Engineer: Our target is BauB, a beta-alanine degradation protein, and the site is a surface of strands and their connecting loops.

The target sequence: MHGRVGPRGGPMSGPQDRPKAVGTVQVDNERVIVTEWRFAPGAETGQHRHGFDYVVVPMTTGALRLQTPAGEVTSQLVAGQAYYRPAGVEHNVINAHEGECVFVEIEIKPAAGAAGAGGSQ

The starting design, a helical minibinder of 91 residues: NELSDEELLDETARAVRRNPELRELFAFFRERIREELRQQNPNQRQEIRDALRRLARAARESPDPEEAEKAFEILMYLTGEYRRYRRLLRR

Computed backbone of the complex, before any changes:
């Protein structure tokens, strides 16, 4: 838990925080990282940035609320309808569905040698 | 009924024409946005289309240039071009 001072009930009122999503790494090799993400209603990943291009494969249908540097975006997940996003995405992901949300995230590492020119991560 | 993806891109390009910075940025990213519209699933495509409509409306109707700029940034986020866009703003 990060040491945030909350206004509710005084300093460090921890019971008001959103639940955390549970990430389970299923594959991590030189080509891909595959993580299952499981969210109770209202659960969040926390702010993070993707270092690789990635695919999301929803296992459930529902809605995500994404807190991004450009503002808040609502995204609809439909079970079995995968989508792709390039590297550099930065957001906090919140389950806006009233039931459990589950998706598999597949991060795709660049081919050997592709990252040498720019040094960007 | 609905505009095609290409018609919506054309409409958006016309909408940002009077804002030189957005005109140039939209032209720079247009091919990538078109590619994303073709490659994404229907729900993701619709989100990109909604962002294009928001941008066009803001560019035509809002007296606040920040509204169109924010709409453009959301479009860059949705198409995965936000990092590249930010680098261009830094020169």
């Amino acid at each position: 838990m990060h040491g945030r001072v909350g206004p509710r009930g005084g300093p460090m009122s921890g019971p008001q925080d959103r639940p955390k999503a549970v990430g389970t790494v299923q594959v991590d090799n030189e080509r891909v990282i595959v993580t299952e993400w499981r969210f109770a209603p209202g659960a969040e990943t926390g702010q993070h940035r993707h270092g690789f291009d990635y695919v999301v494969v929803p296992m459930t249908t529902g809605a995500l609320r994404l807190q991004t540097p450009a503002g808040e975006v609502t995204s609809q997940l439909v079970a079995g309808q995968a989508y792709y996003r390039p590297a550099g995405v930065e957001h906090n992901v919140i389950n806006a569905h009233e039931g459990e949300c589950v998706f598999v995230e597949i991060e795709i590492k660049p081919a050997a040698g592709a990252a040498g020119a720019g040094g960007s991560q | 009924n609905e505009l095609s993806d290409e018609e919506l891109l054309d409409e958006t390009a016309r909408a940002v024409r009077r804002n030189p910075e957005l005109r140039e940025l939209f032209a720079f990213f247009r091919e990538r946005i078109r590619e994303e519209l073709r490659q994404q699933n229907p729900n993701q495509r619709q989100e990109i289309r909604d962002a294009l409509r928001r941008l066009a409306r803001a560019a035509r109707e809002s007296p606040d240039p920040e509204e169109a700029e924010k709409a453009f940034e959301i479009l860059m986020y949705l198409t995965g071009e936000y990092r590249r866009y930010r680098r261009l703003l830094r020169r």

Analyst: Every structure here is modelled, so each verdict on binding is a prediction rather than a measurement. Each mutant carries swaps in the binder and is compared with the template, the best design so far.

Engineer: What does asparagine 41 to leucine do?

Analyst: Predicted affinity decreases. This loop position loses an amide that can form hydrogen bonds, but neither design has a reliable placement on BauB, so contacts cannot explain the result.

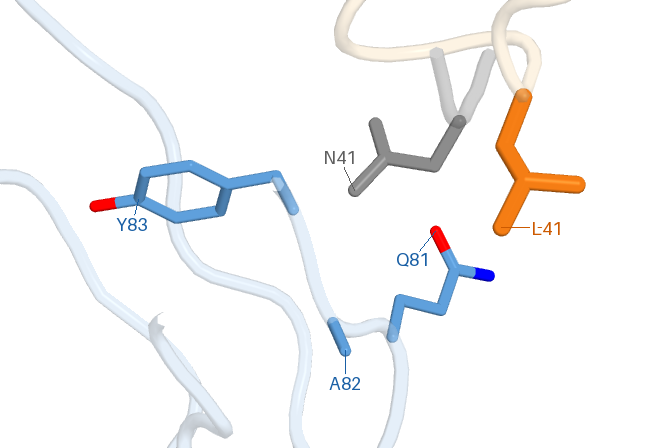
Asparagine 41 to leucine near target Gln81, Ala82 and Tyr83, with the old side chain gray, the new one orange and target residues blue. Each close-up shows one of several predicted models, with close polar atoms joined by dashes; the text counts only contacts that most of the models share.

Engineer: And tyrosine 77 to glutamine, in helix 4?

Analyst: That is expected to hurt. An aromatic ring gives way to a smaller, polar group, again with no dependable interface to compare. The starting design remains the template.

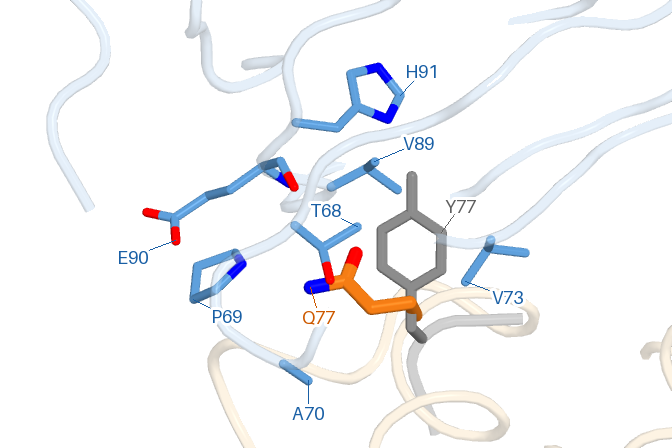
Tyrosine 77 to glutamine near target Thr68, Val89 and His91.

Engineer: What about glutamate 73 to alanine, in the same helix?

Analyst: Predicted affinity increases greatly, and this mutant becomes the template. The binder now takes up a defined position, with Ala73 against target Ala70. A methyl group plausibly fits beside that loop where a long, charged side chain does not.

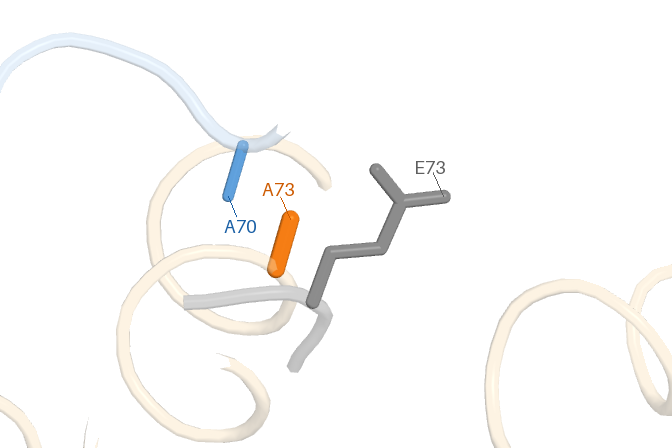
Glutamate 73 to alanine beside target Ala70.

Engineer: Suppose we combine glutamine 40 to isoleucine, tyrosine 77 to histidine and arginine 83 to histidine.

Analyst: The predicted effect is strongly negative, and the placement becomes uncertain. In the template, Gln40 hydrogen-bonds to the backbone of target Tyr84, and Arg83 touches target Gly88. Binder Tyr77 nestles among target Leu66, Thr68, Val73, Arg85 and Val89 and hydrogen-bonds to target His91. Histidine may fill that largely nonpolar patch poorly, though any of the three swaps could be responsible.

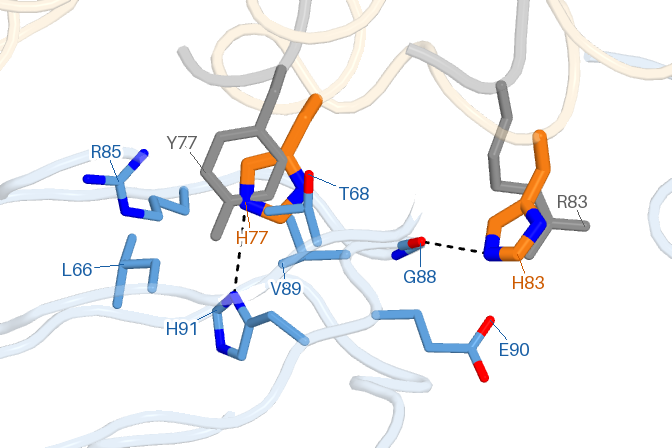
Tyrosine 77 and arginine 83, each to histidine, near target Leu66, Val89, Glu90 and His91.

Engineer: How about proline 42 to leucine with lysine 70 to tyrosine?

Analyst: The pair is predicted to be deleterious. Binder position 42 only grazes target Gln81 either way. Lys70 brushes target Ala70, whereas Tyr70 rests on target Gly71, and the binder's Ala73 loses its packing. The ring may nudge helix 4 out of place.

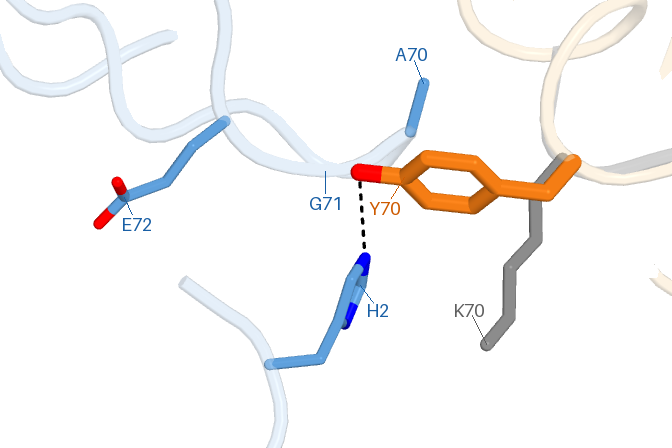
Lysine 70 to tyrosine near target Ala70, Gly71 and Glu72.

Engineer: Take glutamine 44 to glycine, alanine 73 to glutamine and isoleucine 74 to phenylalanine.

Analyst: Predicted affinity decreases sharply, with no trustworthy binding mode. The template packs Gln44 against target Tyr83, Ala73 against target Ala70, and Ile74 against target Ala70 and Val73. Glycine removes a packing side chain and may weaken helix 3, while the larger residues could crowd the target loop.

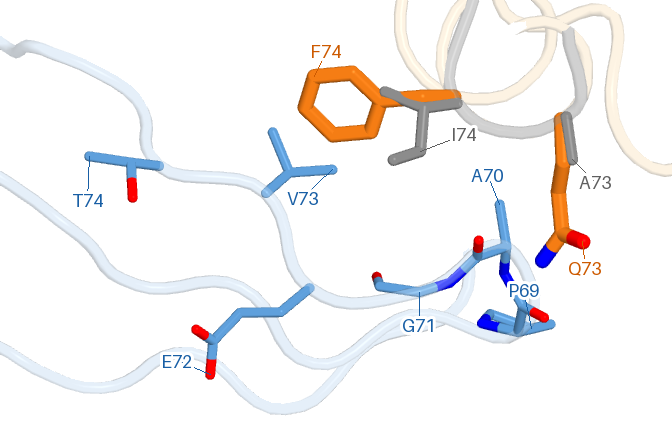
Isoleucine 74 to phenylalanine and alanine 73 to glutamine, overlaid on the template's pose near target Ala70 and Val73.

Engineer: What happens with glutamate 47 to aspartate, isoleucine 74 to lysine and arginine 83 to glycine?

Analyst: They are expected to hurt. Glu47 hydrogen-bonds to target Ser75 and the Gln76 backbone, which the shorter Asp47 scarcely reaches, and Gly83 has no lasting contact. Lys74 keeps isoleucine's packing and adds a hydrogen bond to the backbone of target Glu72, but the gains apparently fall short of the losses.

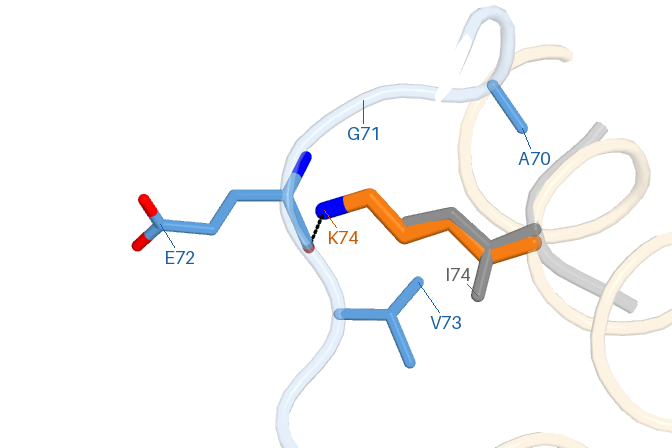
Isoleucine 74 to lysine beside target Ala70, Glu72 and Val73.

Engineer: And glutamate 47 to asparagine with alanine 73 to glutamine?

Analyst: That mutant is predicted to destabilize the complex greatly, and it has no settled position. Asparagine may be too short for glutamate's hydrogen bonds, and glutamine too bulky beside target Ala70.

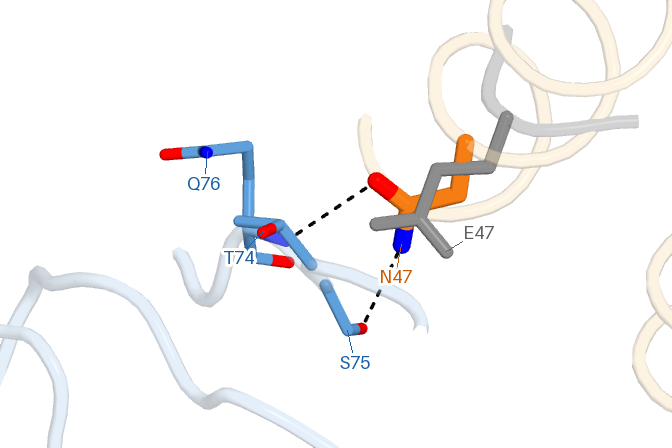
Glutamate 47 to asparagine near target Thr74, Ser75 and Gln76.

Engineer: What of leucine 78 to tyrosine with arginine 86 to methionine?

Analyst: The predicted effect is positive, and both enter the template. Leu78 only skims target Val73 and Arg85, while Tyr78 lies against that arginine, a suitable partner for an aromatic ring. Binder position 86 has no steady contact either way. Elsewhere, Glu47 gains a salt bridge to target Arg85, Glu36 meets target Pro86 and Gln39 meets target Tyr84, although some packing loosens, including Ala73's. Tyrosine seems the likelier contributor, but this pair cannot establish that.

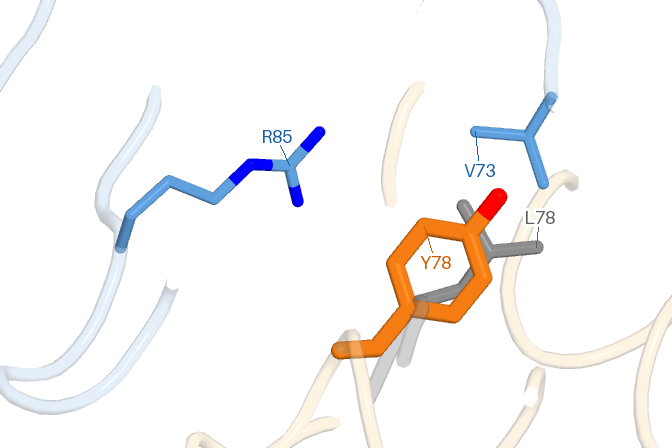
Leucine 78 to tyrosine beside target Val73 and Arg85.

Engineer: Consider glutamine 39 to serine, glutamate 47 to glutamine and alanine 73 to glutamine.

Analyst: They are expected to hurt badly, leaving no credible docking. Serine may not reach target Tyr84, and neutral Gln47 cannot form the salt bridge. Every mutant with Gln73 loses its placement, which suggests limited room there, though that swap never comes alone.

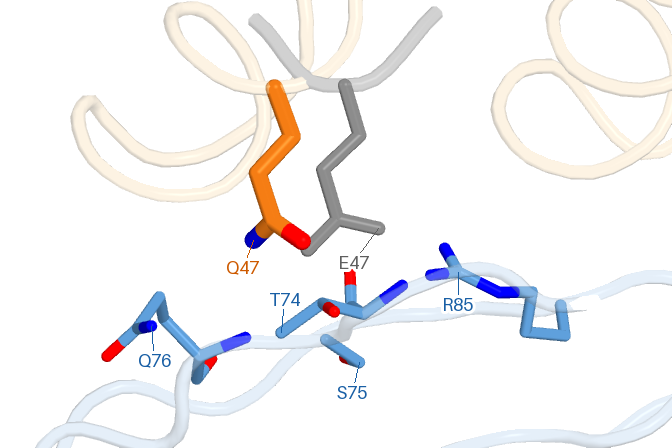
Glutamate 47 to glutamine near target Ser75, Gln76 and Arg85.

Engineer: What about glutamine 40 to phenylalanine, asparagine 43 to glutamine and glutamate 47 to alanine?

Analyst: Together they are predicted to be beneficial, and all three carry forward. Phe40 and Ala47 make no steady contact, giving up their predecessors' hydrogen bonds and the salt bridge. Position 43 trades a hydrogen bond to target Gln81 for packing against target Gln76. Meanwhile, binder Gln39 and Asn41 gain hydrogen bonds to the target backbone at Tyr84 and Gln81, respectively, and Arg32 reaches target Pro86. The benefit may come from the whole region seating differently.

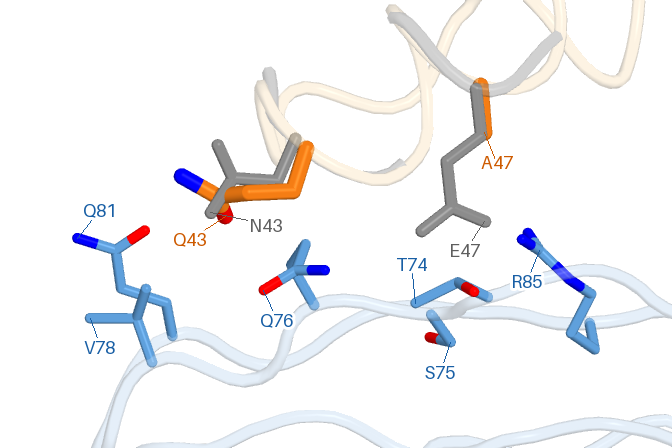
Glutamate 47 to alanine and asparagine 43 to glutamine near target Ser75, Gln76, Gln81 and Arg85.

Engineer: How does tyrosine 78 to isoleucine fare?

Analyst: Predicted affinity decreases steeply. Ile78 leans on target Val73 instead of Arg85, and the binder shifts. Despite some new contacts, Arg32 and Glu36 leave target Pro86, and Gln44 loses its hydrogen bond to target Ser75. The ring appears to hold the wider interface in register.

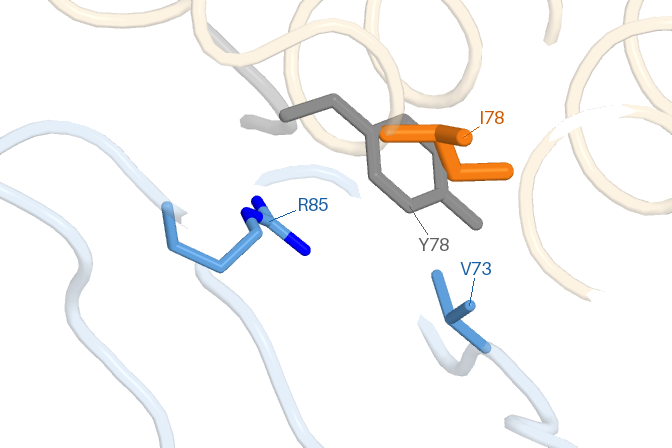
Tyrosine 78 to isoleucine beside target Val73 and Arg85.

Engineer: And alanine 47 to glutamate, alone?

Analyst: It is predicted to be highly deleterious, and the binder's position becomes unclear. Ala47 has no steady contact to lose, so perhaps glutamate's size or charge interferes with how this template sits.

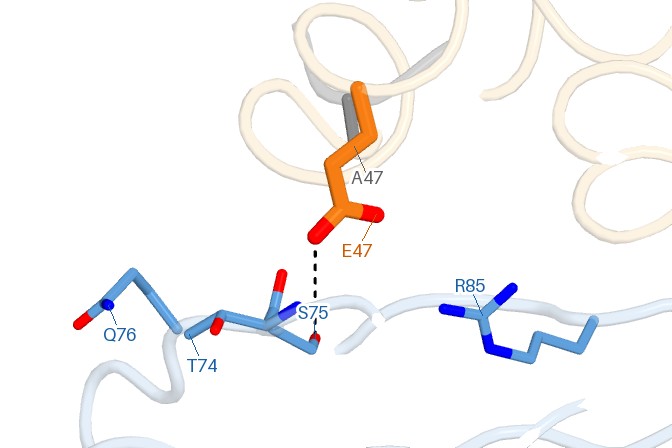
Alanine 47 to glutamate near target Ser75, Gln76 and Arg85.

Engineer: What about glutamine 43 to asparagine by itself?

Analyst: The predicted effect is large and negative, with no reliable arrangement remaining. Gln43 rests against target Gln76, and its extra methylene may allow that contact at a spacing that suits the rest of the interface.

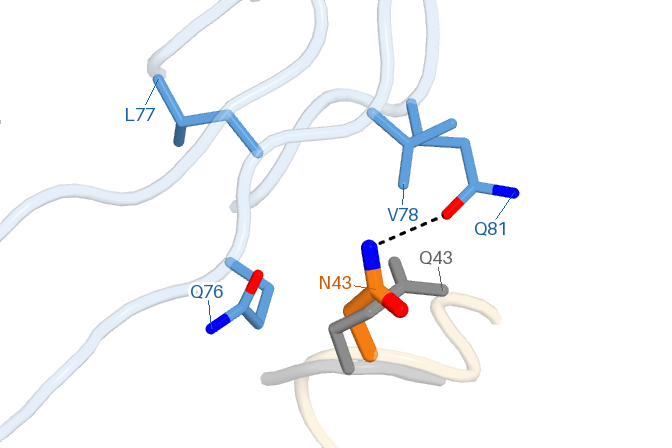
Glutamine 43 to asparagine near target Gln76, Val78 and Gln81.

Engineer: Take arginine 17 to glutamate, glutamine 43 to serine and threonine 79 to isoleucine.

Analyst: These are predicted to destabilize the complex severely, leaving its geometry unresolved. In the template, Arg17 has no stable contact and Thr79 just brushes target Pro86. Shortening Gln43 is therefore a plausible cause, though the other swaps may contribute.

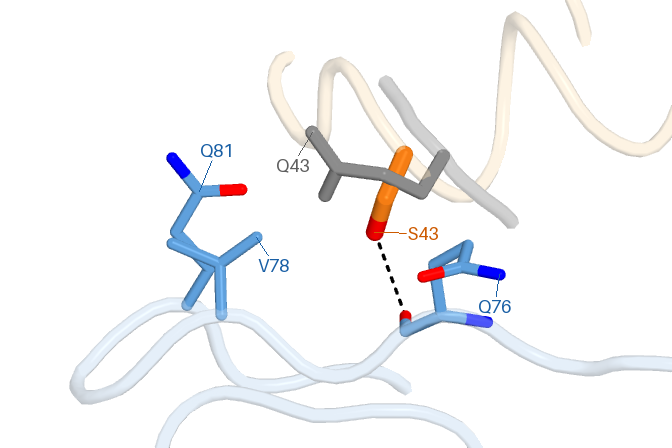
Glutamine 43 to serine near target Gln76, Val78 and Gln81.

Engineer: How about glutamine 43 to asparagine, alanine 47 to glutamate and leucine 89 to arginine?

Analyst: Predicted affinity decreases greatly. Asn43 still meets target Gln76, Glu47 forms a salt bridge with target Arg85, and binder position 89 stays uninvolved. However, the packing against target Pro86 disappears, as does Gln39's bond to the target backbone. An added salt bridge need not make up for losses elsewhere.

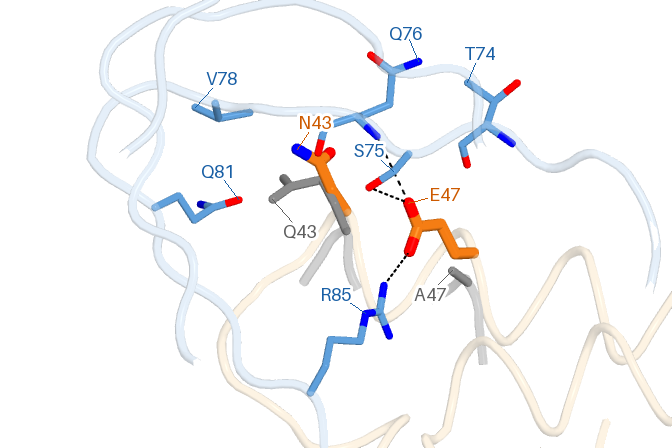
Glutamine 43 to asparagine and alanine 47 to glutamate near target Gln76 and Arg85.

Engineer: What does glutamate 35 to serine do, in helix 2?

Analyst: It is expected to hurt greatly, and the binder cannot be placed with confidence. Glu35 has no steady target contact, so the interface offers no explanation. Serine favors helices less than glutamate does, which might unsettle helix 2.

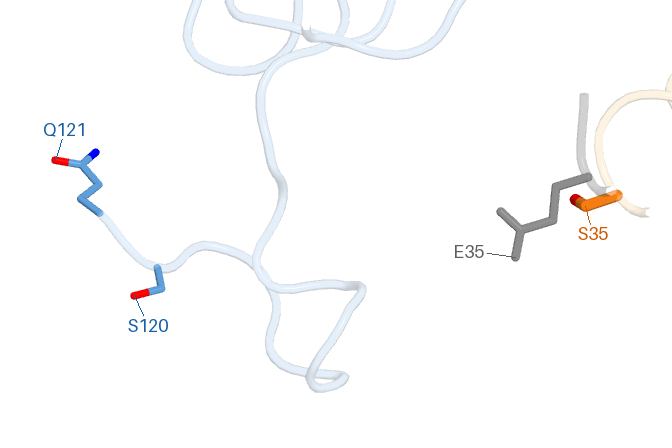
Glutamate 35 to serine with target Ser120 and Gln121.

Engineer: And glutamine 43 to asparagine, alanine 47 to glutamate and leucine 55 to phenylalanine?

Analyst: The mutant is predicted to be strongly deleterious, with no well-defined binding mode. Leu55, in helix 3, makes no lasting target contact. Each of the other swaps carries a large predicted penalty alone, so phenylalanine's own effect is unknown.

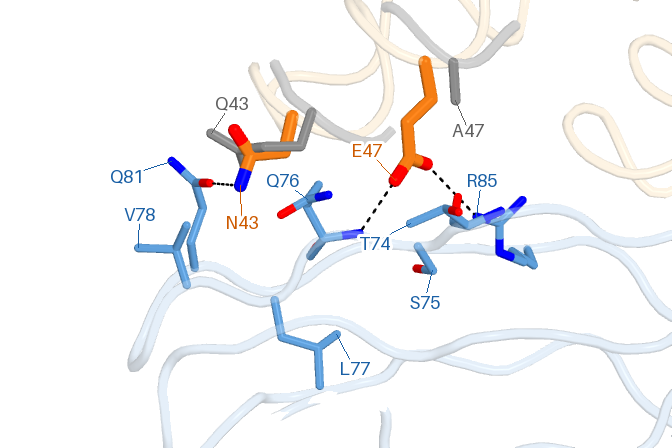
Glutamine 43 to asparagine and alanine 47 to glutamate near target Ser75, Gln76, Val78 and Arg85.

Engineer: Which design is best overall?

Analyst: The template carrying Phe40, Gln43, Ala47, Ala73, Tyr78 and Met86. Its predicted affinity is far above the start's, and its interface is modelled with confidence.

Its sequence: NELSDEELLDETARAVRRNPELRELFAFFRERIREELRQFNPQQRQAIRDALRRLARAARESPDPEEAEKAFAILMYYTGEYRRYMRLLRR

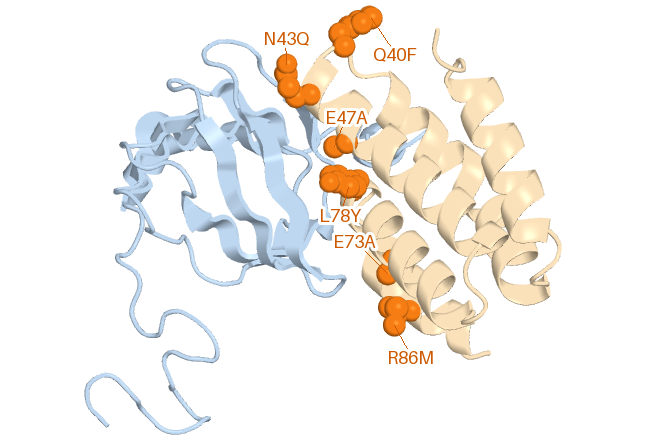
The whole final complex, with the target pale blue, the binder pale orange and side chains that differ from the start as orange spheres.

Engineer: So what does BauB want from a binder?

Analyst: The predictions favor an aromatic and nonpolar face on helix 4. Tyr77 covers target Leu66, Thr68 and Val89 and hydrogen-bonds to target His91, Tyr78 lies against target Arg85, and Ile74 meets target Ala70, Gly71 and Val73. Beside them, position 73 does best as a small alanine.

They also favor neutral amides in and just before helix 3. Gln39 and Asn41 hydrogen-bond to the target backbone, Gln43 packs against target Gln76, and Gln44 hydrogen-bonds to target Ser75 and Arg85. Around these, Arg32 and Glu36 touch target Pro86, Tyr82 covers target Pro69 and Ala70, and Arg83 pairs with target Glu90 despite the like charge of target Arg49 nearby, though no single swap tests these outer contacts.

In this template, the predictions argue against long polar side chains at 73, isoleucine in place of the ring at 78, a shorter residue at 43, serine at 35, and glutamate in place of alanine at 47, even where it can form a salt bridge.